# Design review: a minibinder against a Frankiaceae Clp N-terminal domain protein

The starting design is a helical minibinder of 65 residues that lays its first helix against a Clp amino terminal domain-containing protein from Frankiaceae. All structures and changes in binding described here come from computation, not measurement.

Target sequence, possibly one domain of the protein: MPARFTPDARYVIETSQAEALRLGHGSIRTEHILLALIHEEAGEAGEVLRSLGVTARAARLLAEELGGADQNTLGRTLPFTPRVRKVLEGSLREATDHGHERISAAHLLLALFHEDVRGGHDLLTQLGVDPSQVRSQVEAALASPPAGP

Starting design: NSPNELSDDDWKEIRFIAIGKWAIDNGKADLSDEEILEIYKKQAKNFGPIYDSLADDFLKFFKSL

Folding the sequences together gives this model.
């Protein structure tokens, strides 16, 4: 089975579930995707977010304020919300629009700002970060792939 | 498959990633094939009946990690 997602995108998918479980939430929401993207393992997407002052602590506090915890069973994976499904679909559109065969964490981050996923834009605004700056820097990173040696 | 939509194989990859991570975080070391398949059966219920038939595909995916 060919891998559609790069290692950093796989990390984001995995870690968003872990973040939702840590918070006691019953589904994977856009704030969990954002939390996953801040980690160093999310590559350049995480670097952009951290460089603009997004911290894991602030994002986690916001996620706690937004979502009510529920009594989640520890024996199962969590469903994606409709907004997160839109993020996953939007990341394919971003990869395609950039001429890339695989979906990266950077494509997932850009997809958070799509109009049909309003939650991602609001999350950054509430963290005091201009979403257009995030978008601009991620676009620059995608246009100029990370330097080799 | 539409070039602007995730294919069934793409959704399978997403689901396999989530189930695999759960198995690594909550499973015992040195899971047998039977234990891996049992984990898959329980977790796949969350993703609909088409995933019931993909247990062998998941086993192959998980063992390649």
């Amino acid at each position: 089975m060919p891998a559609r997602f790069t290692p950093d995108a796989r990390y984001v998918i995995e870690t968003s579930q872990a973040e939702a479980l840590r918070l006691g939430h019953g589904s994977i929401r856009t704030e969990h995707i954002l939390l996953a993207l801040i980690h160093e393992e999310a590559g350049e997407a995480g670097e952009v977010l951290r460089s603009l002052g997004v911290t894991a602590r602030a994002a986690r506090l916001l996620a706690e304020e937004l979502g009510g915890a529920d009594q989640n069973t520890l024996g199962r994976t969590l469903p994606f919300t409709p907004r997160v499904r839109k993020v996953l679909e939007g990341s394919l559109r971003e990869a395609t629009d950039h001429g890339h065969e695989r979906i990266s964490a950077a494509h997932l981050l850009l997809a958070l700002f799509h109009e049909d996923v309003r939650g991602g834009h609001d999350l950054l605004t509430q963290l005091g970060v201009d979403p257009s700056q995030v978008r601009s820097q991620v676009e620059a990173a995608l246009a100029s792939p990370p330097a080799g040696p | 498959n539409s070039p602007n939509e995730l294919s069934d194989d793409d959704w399978k990859e997403i689901r396999f990633i989530a189930i695999g991570k759960w198995a690594i975080d909550n499973g015992k070391a040195d899971l047998s094939d039977e234990e891996i398949l049992e984990i898959y059966k329980k977790q796949a219920k969350n993703f609909g009946p088409i995933y019931d038939s993909l247990a062998d595909d998941f086993l192959k995916f998980f063992k390649s990690l």

Along that helix, binder I14 sits among target F5, I13, F80 and L88, while binder D10 and E13 engage the target's N-terminal loop. Binder L6 and W11 lean on the target helix bearing L88 and E89. Binder W22, with Q43 and N46 from the second helix, meets the target loop around T77. Each mutant is compared with the parent, the best design up to that point.

## The target's N-terminus and the helix bearing E89

E13A trims a binder glutamate that lies against target A3, R4 and F5 and hydrogen-bonds to the backbone of R4 and F5. The mutant is a poorer predicted binder, and the parent stays. The model cannot place it reliably, but alanine has no side-chain acceptor, so losing those hydrogen bonds is a likely cause.

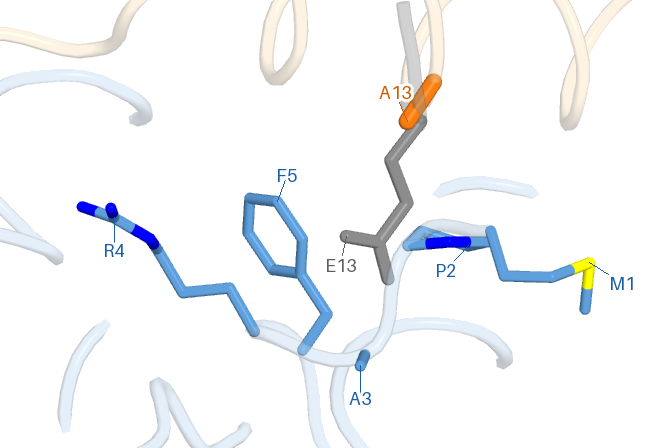
E13A beside target M1 through F5, with the old side chain gray, the new one orange and target residues blue. Throughout, dashed lines are the polar contacts of just the one model drawn; the discussion ignores those that don't recur across predictions.

W11D+F47H changes a binder tryptophan that rests on target R85, L88 and E89, hydrogen-bonding to E89, and a phenylalanine that only grazes target T77. The pair is expected to hurt and is dropped. No trustworthy pose emerges. Aspartate would remove a broad ring and put a negative charge near target E89, though F47H may contribute too.

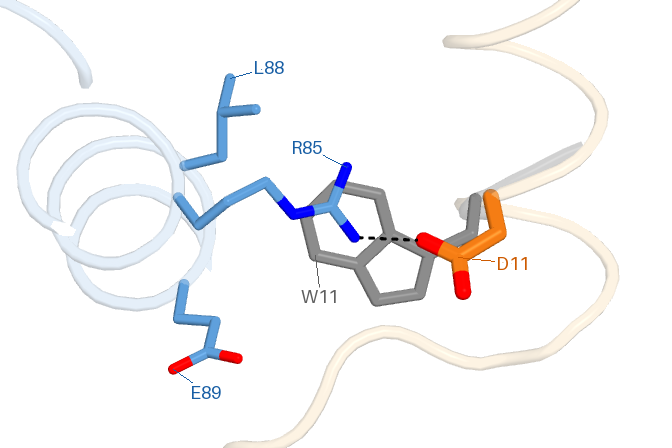
W11D with target R85, L88 and E89.

## The hydrophobic patch around target F80

A18L enlarges a binder alanine whose only contact is a backbone hydrogen bond to target Q17. Predicted binding is stronger, and this mutant becomes the parent. The leucine keeps that bond and nestles against target I13, Q17, I28 and F80, while binder W11 also gains contact with F80. It probably fills a hydrophobic hollow that alanine leaves empty.

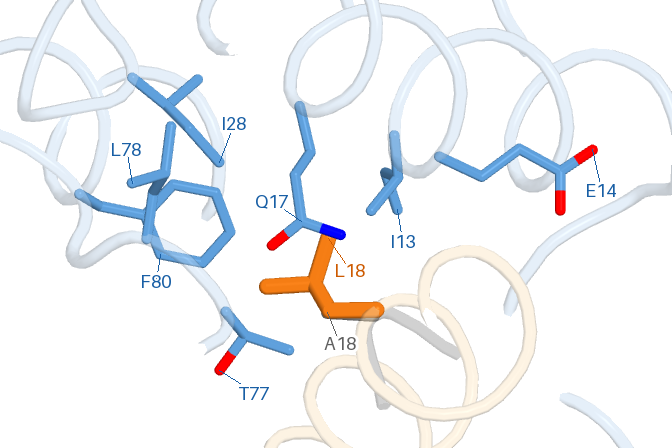
A18L among target I13, E14, Q17, I28, T77, L78 and F80.

I14L+L37K alters the binder isoleucine seated among target F5, I13, F80 and L88, along with a second-helix leucine that has no lasting contact with the target. This mutant is superior by the score, so both mutations are carried forward. Binder L14 touches the same residues as before, and K37 stays off the interface. Leucine may fit better or favor the helix more than isoleucine, but the contacts do not say which mutation matters.

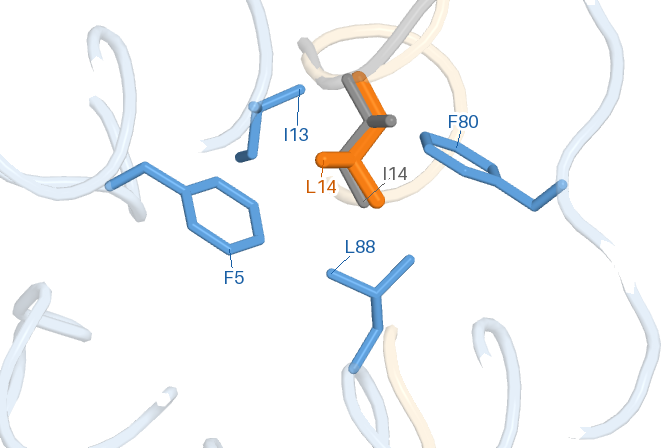
I14L with target F5, I13, F80 and L88.

## The rim and the loops flanking the first helix

N4D+D57E changes a binder asparagine that brushes target E89, L92 and R93, and a third-helix aspartate away from the interface. Predicted binding is essentially unchanged, and the parent is kept. Binder D4 settles against target R93, while E57 remains clear of the target. An acid beside an arginine looks attractive, but this exposed edge may offer little reward.

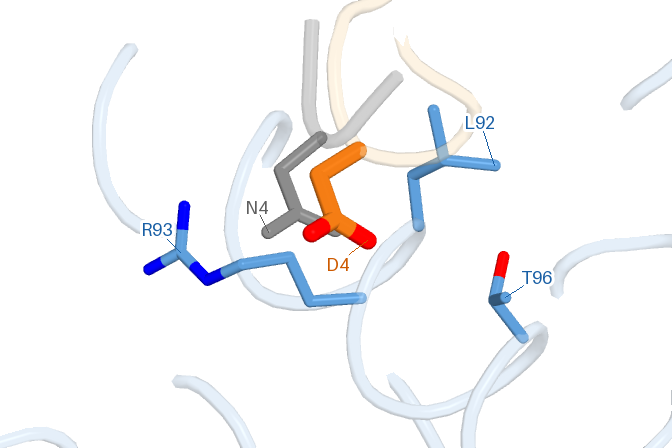
N4D near target L92, R93 and T96.

E13D+L18A shortens both the binder glutamate bonded to the backbone of target R4 and F5 and the leucine lying against target I13, Q17, I28 and F80. The mutant is far less likely to bind, by the model, and is discarded. Binder D13 loses the hydrogen bonds and touches only target P2, which binder I17 now also meets. Binder A18 keeps just its backbone bond to target Q17, and binder W11 loses target F80. Aspartate seems too short despite its matching charge, although undoing A18L probably accounts for part of the loss.

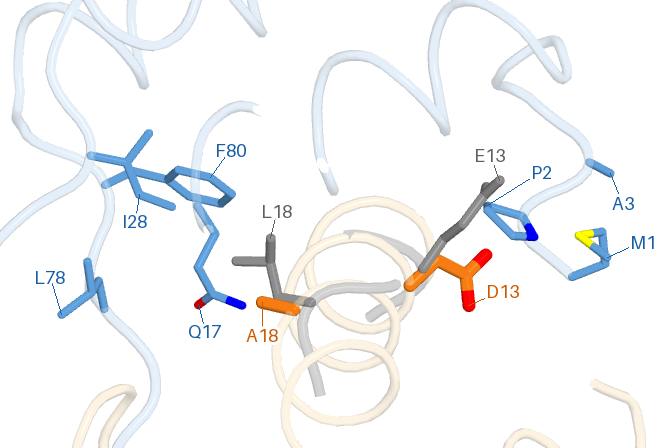
L18A and E13D with target M1, P2, A3, Q17, I28, L78 and F80.

In E5Y+W22E, the binder glutamate being replaced skims target E89 and L92, and the tryptophan covers target G75, R76 and T77. Predicted binding is much weaker, so neither mutation is kept. Binder Y5 is as peripheral as the glutamate, while E22 trades the ring's contacts for a salt bridge to target R76. An exposed ion pair is probably a poor substitute for an aromatic surface on this loop, though W22E is not tested alone.

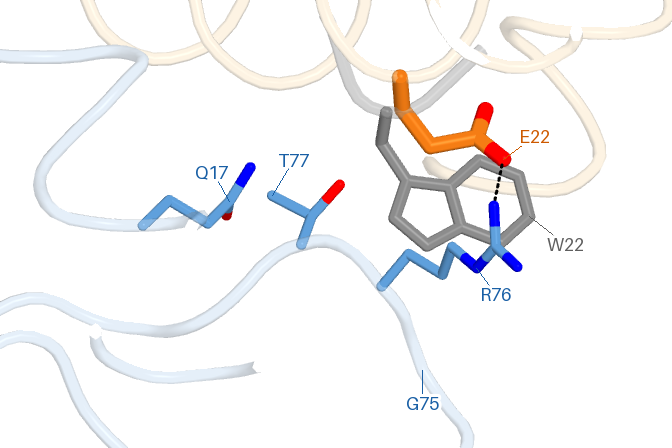
W22E with target Q17, G75, R76 and T77.

## The hollow beside target I28

N4S+L18P replaces the binder asparagine at the fringe of target E89, L92 and R93, and the leucine in the hollow formed by target I13, Q17, I28 and F80. The result is inferior by the score and is set aside. Binder S4 only grazes target L92. The proline retains target I13 and the backbone bond to Q17 but misses I28 and F80, and binder W11 also loses F80. Incomplete filling is a likely cost, and proline may strain the helix.

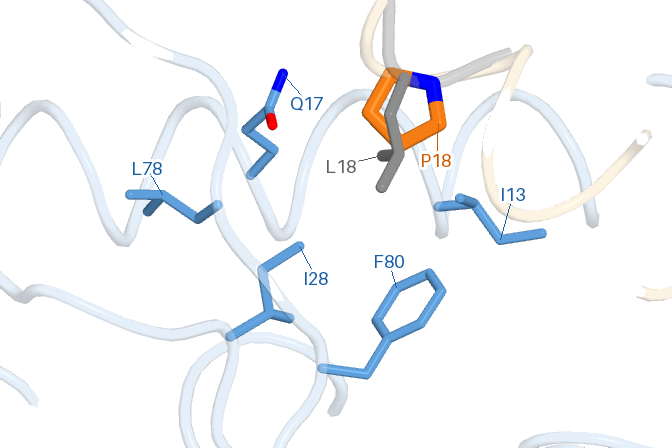
L18P with target I13, Q17, I28, L78 and F80.

L18M+I19H changes the same binder leucine and the neighboring isoleucine, which rests on target T77. These mutations are expected to hurt greatly, and the parent stands. The pose is too uncertain to read contacts from. Flexible methionine may fill the hollow less well, or polar histidine may suit the loop poorly, and the two effects cannot be separated.

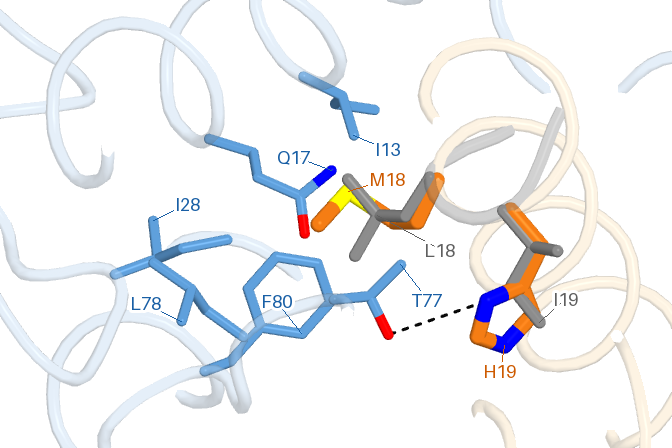
L18M and I19H with target I13, Q17, I28, T77, L78 and F80.

## The leading loop and the first helix

L6Y+I17E changes a binder leucine that lies on target L88, E89 and L92, with a backbone hydrogen bond to E89, and an isoleucine that meets target R10, I13 and E14. This is a much poorer predicted binder and goes no further. The model finds no dependable placement. Tyrosine may be too bulky for the leucine's site, while glutamate would bring a charge against target I13 and near the like-charged E14.

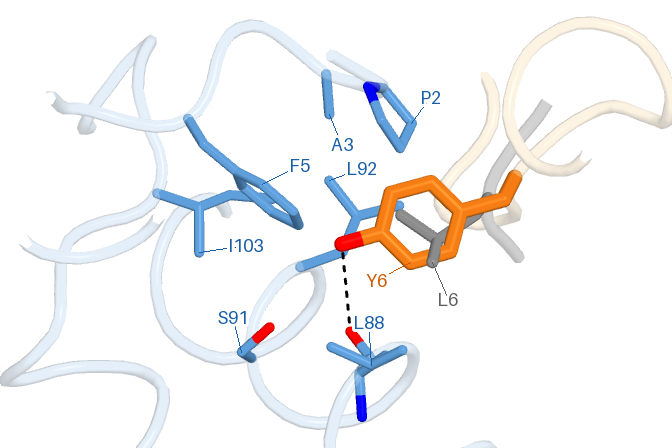
L6Y with target P2, A3, F5, L88, S91, L92 and I103.

N4Y+D10V replaces the binder asparagine on the edge of target E89, L92 and R93, and the aspartate that forms a salt bridge with target R4. By the model, the mutant is less likely to bind, and it is not retained. Binder Y4 leans on target R93, V10 touches target R4 and F5, and binder F47 picks up target L78. The added contacts apparently fail to repay the lost salt bridge, although the tyrosine could carry its own cost.

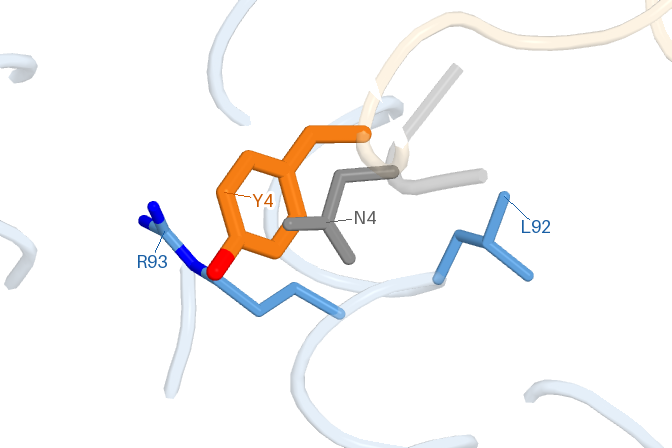
N4Y beside target L92 and R93.

L6S+L14F alters two binder leucines, the first against target L88, E89 and L92 and the second among target F5, I13, F80 and L88. The mutant is far inferior by the score, leaving the parent in place. With no reliable pose, any explanation is tentative. Serine would give up hydrophobic cover on the target helix, and phenylalanine might crowd a site that accommodates leucine and isoleucine.

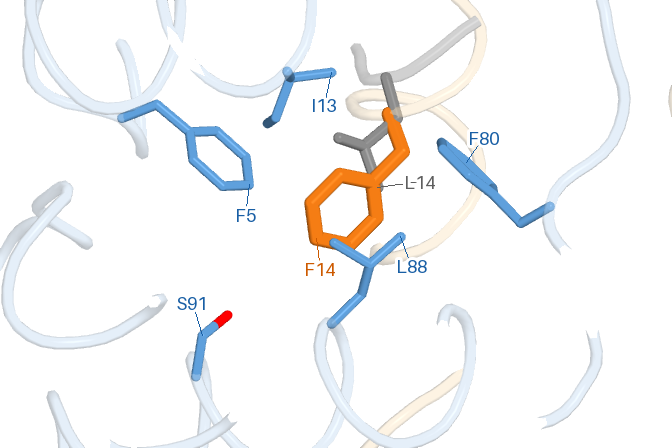
L14F with target F5, I13, F80, L88 and S91.

N4S+L18A pairs a change at the binder asparagine that skims target E89, L92 and R93 with one at the leucine touching target I13, Q17, I28 and F80. Predicted binding is far weaker, and the mutant is rejected. Binder S4 stays marginal, A18 holds only its backbone bond to target Q17, and binder W11 again loses target F80. Since N4S+L18P costs less on the same parent, proline's remaining contact with target I13 may be worth something. Both results fit a hollow that rewards filling.

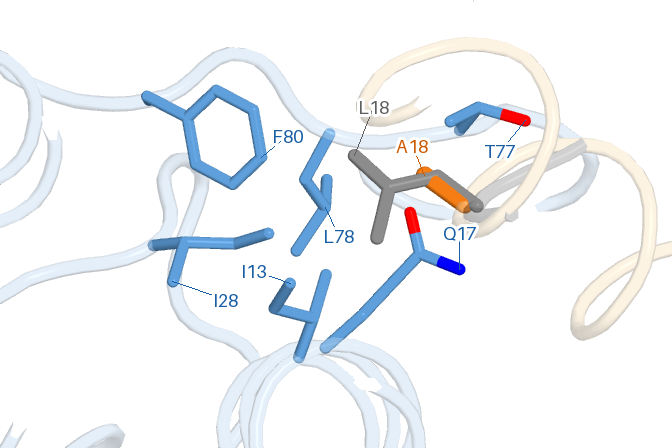
L18A with target I13, Q17, I28, T77, L78 and F80.

## The binder's outer surface and edge

P49G+D57E changes a binder loop proline and the third-helix aspartate, neither in sustained contact with the target. The mutant is a better predicted binder and becomes the parent. Neither new residue engages the target, so contacts do not explain the gain. Glycine may ease the turn between helices, and glutamate generally favors a helix more than aspartate. The neutral N4D+D57E result hints at P49G without isolating it.

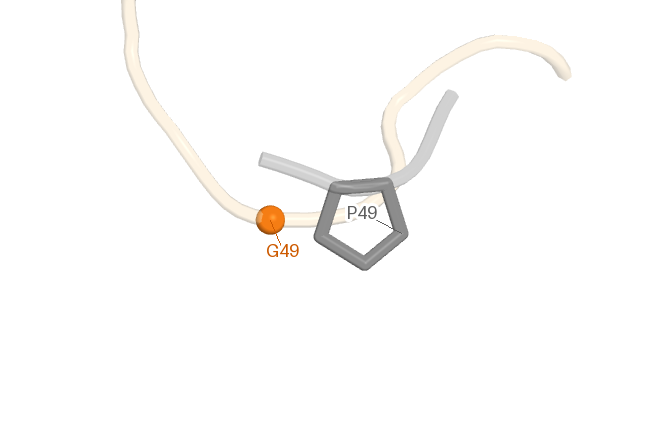
P49G, with the old binder laid onto the new pose and no target residue close enough to be drawn.

N4D+L54D changes the binder asparagine that brushes target E89, L92 and R93, and a third-helix leucine that stays clear of the target. The pair is expected to help, and both mutations are carried forward. Binder D4 only brushes the same residues, and D54 makes no lasting contact. An effect on the binder's fold or overall charge is possible, but the contacts supply no reason, and neither mutation can take sole credit.

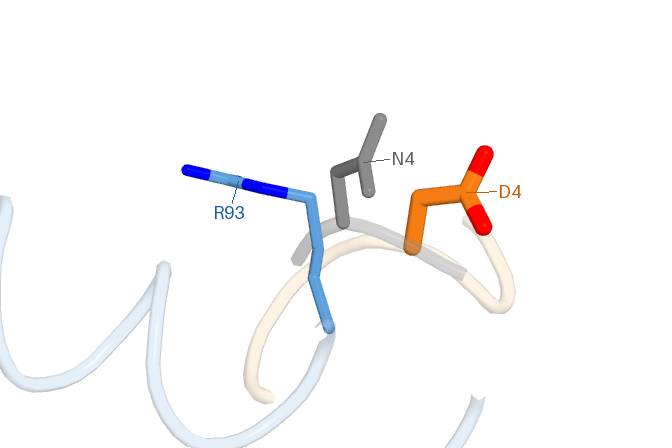
N4D near target R93.

## The interface from target L88 to the T77 loop

L6V+K12F replaces the binder leucine on target L88, E89 and L92, and a lysine that just reaches target M1. The model rates this mutant much less likely to bind, and the parent remains. Binder V6 keeps target E89 and L92 but loses L88 and the backbone hydrogen bond, and binder W11 loses its contact with E89. Binder F12 lies against target M1. Valine probably lacks the reach to seat this end of the binder, though K12F may share the blame.

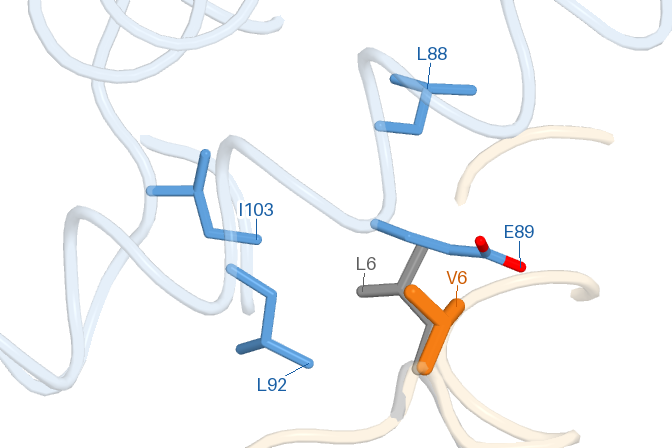
L6V with target L88, E89, L92 and I103.

F16T+N46L changes a binder phenylalanine resting on target M1 and an asparagine that hydrogen-bonds to target T77, including its backbone. The mutant is a far poorer predicted binder and is dropped. Binder T16 and E13 both lose target M1. Binder L46 touches target R76, but its side chain cannot make the bonds to T77. Loosening both flanks together plausibly explains the size of the loss.

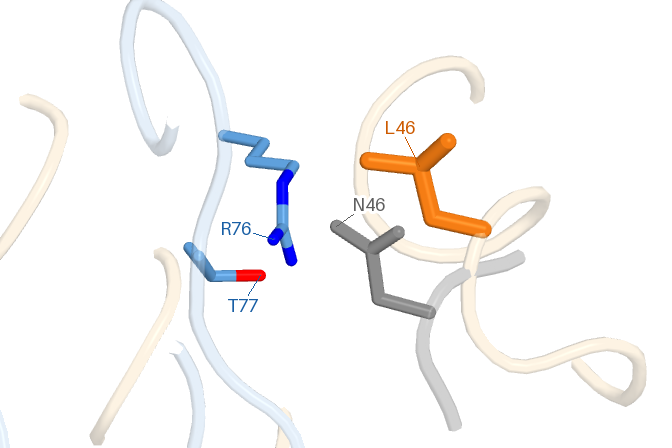
N46L with target R76 and T77.

L14A+E57R changes the binder leucine among target F5, I13, F80 and L88, and a glutamate that now lightly touches target M1. This combination is expected to hurt badly and is not kept. Binder A14 retains target F5 and F80 but loses I13 and L88, while R57 remains marginal at M1. A cavity in the middle of the interface is the likelier cause, although the charge reversal may add to it.

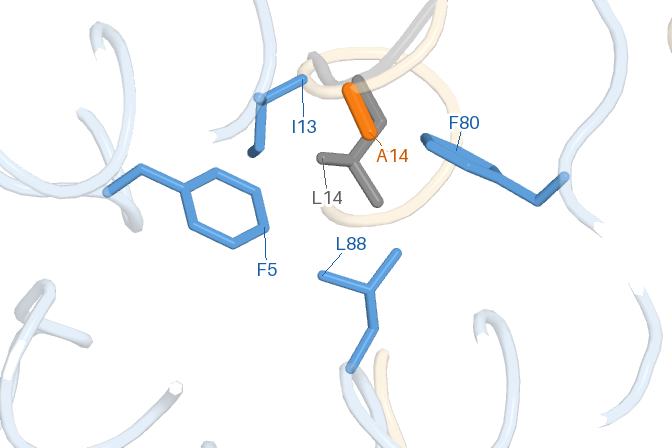
L14A with target F5, I13, F80 and L88.

## The whole interface

The best design is the N4D+L54D mutant, which carries N4D+I14L+A18L+L37K+P49G+L54D+D57E relative to the start. It is a far better predicted binder than the starting design, and its modelled interface is confident.

Final design: NSPDELSDDDWKELRFILIGKWAIDNGKADLSDEEIKEIYKKQAKNFGGIYDSDADEFLKFFKSL

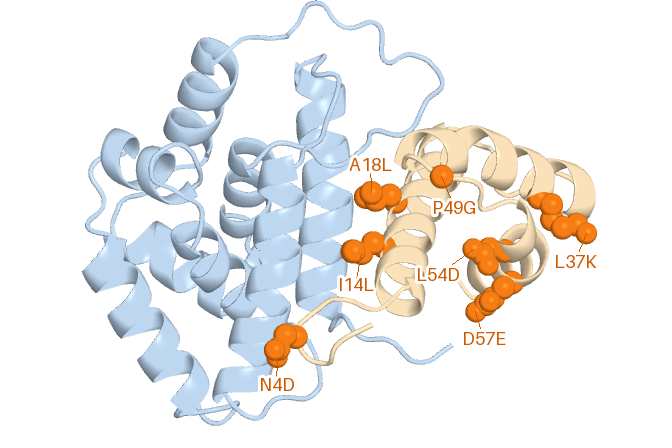
The whole final complex, with the target pale blue, the binder pale orange and side chains that differ from the start as orange spheres.

The predictions favor a binder that fills the target's hydrophobic patch with medium-sized aliphatic side chains. The clearest case is leucine at binder position 18, against target I13, I28 and F80, since that gain comes from a single mutation. Leucine also suits binder position 14, among target F5, I13, F80 and L88, and position 6, on target L88 and L92. Mutants with smaller residues at these sites, or aromatic ones at 6 and 14, all fare worse, though each carries a second mutation.

Around this core, the predictions favor glutamate at binder position 13 to reach the backbone of target R4 and F5, and aspartate at 10 to pair with R4. The preferred designs also keep binder W11 on the target helix, I17 against target I13, F16 on target M1 and W22 over the G75–T77 loop, with Q43 and N46 hydrogen-bonding to that loop. Apart from E13, these positions are tested only in pairs or, for Q43, not at all.

By the model, the things to avoid are shortening the core side chains, putting acids in place of hydrophobic contacts, and trading hydrogen bonds or the R4 salt bridge for nonpolar contact at the rim. Binder positions away from the target are worth varying, since they accompany several predicted gains that the contacts leave unexplained.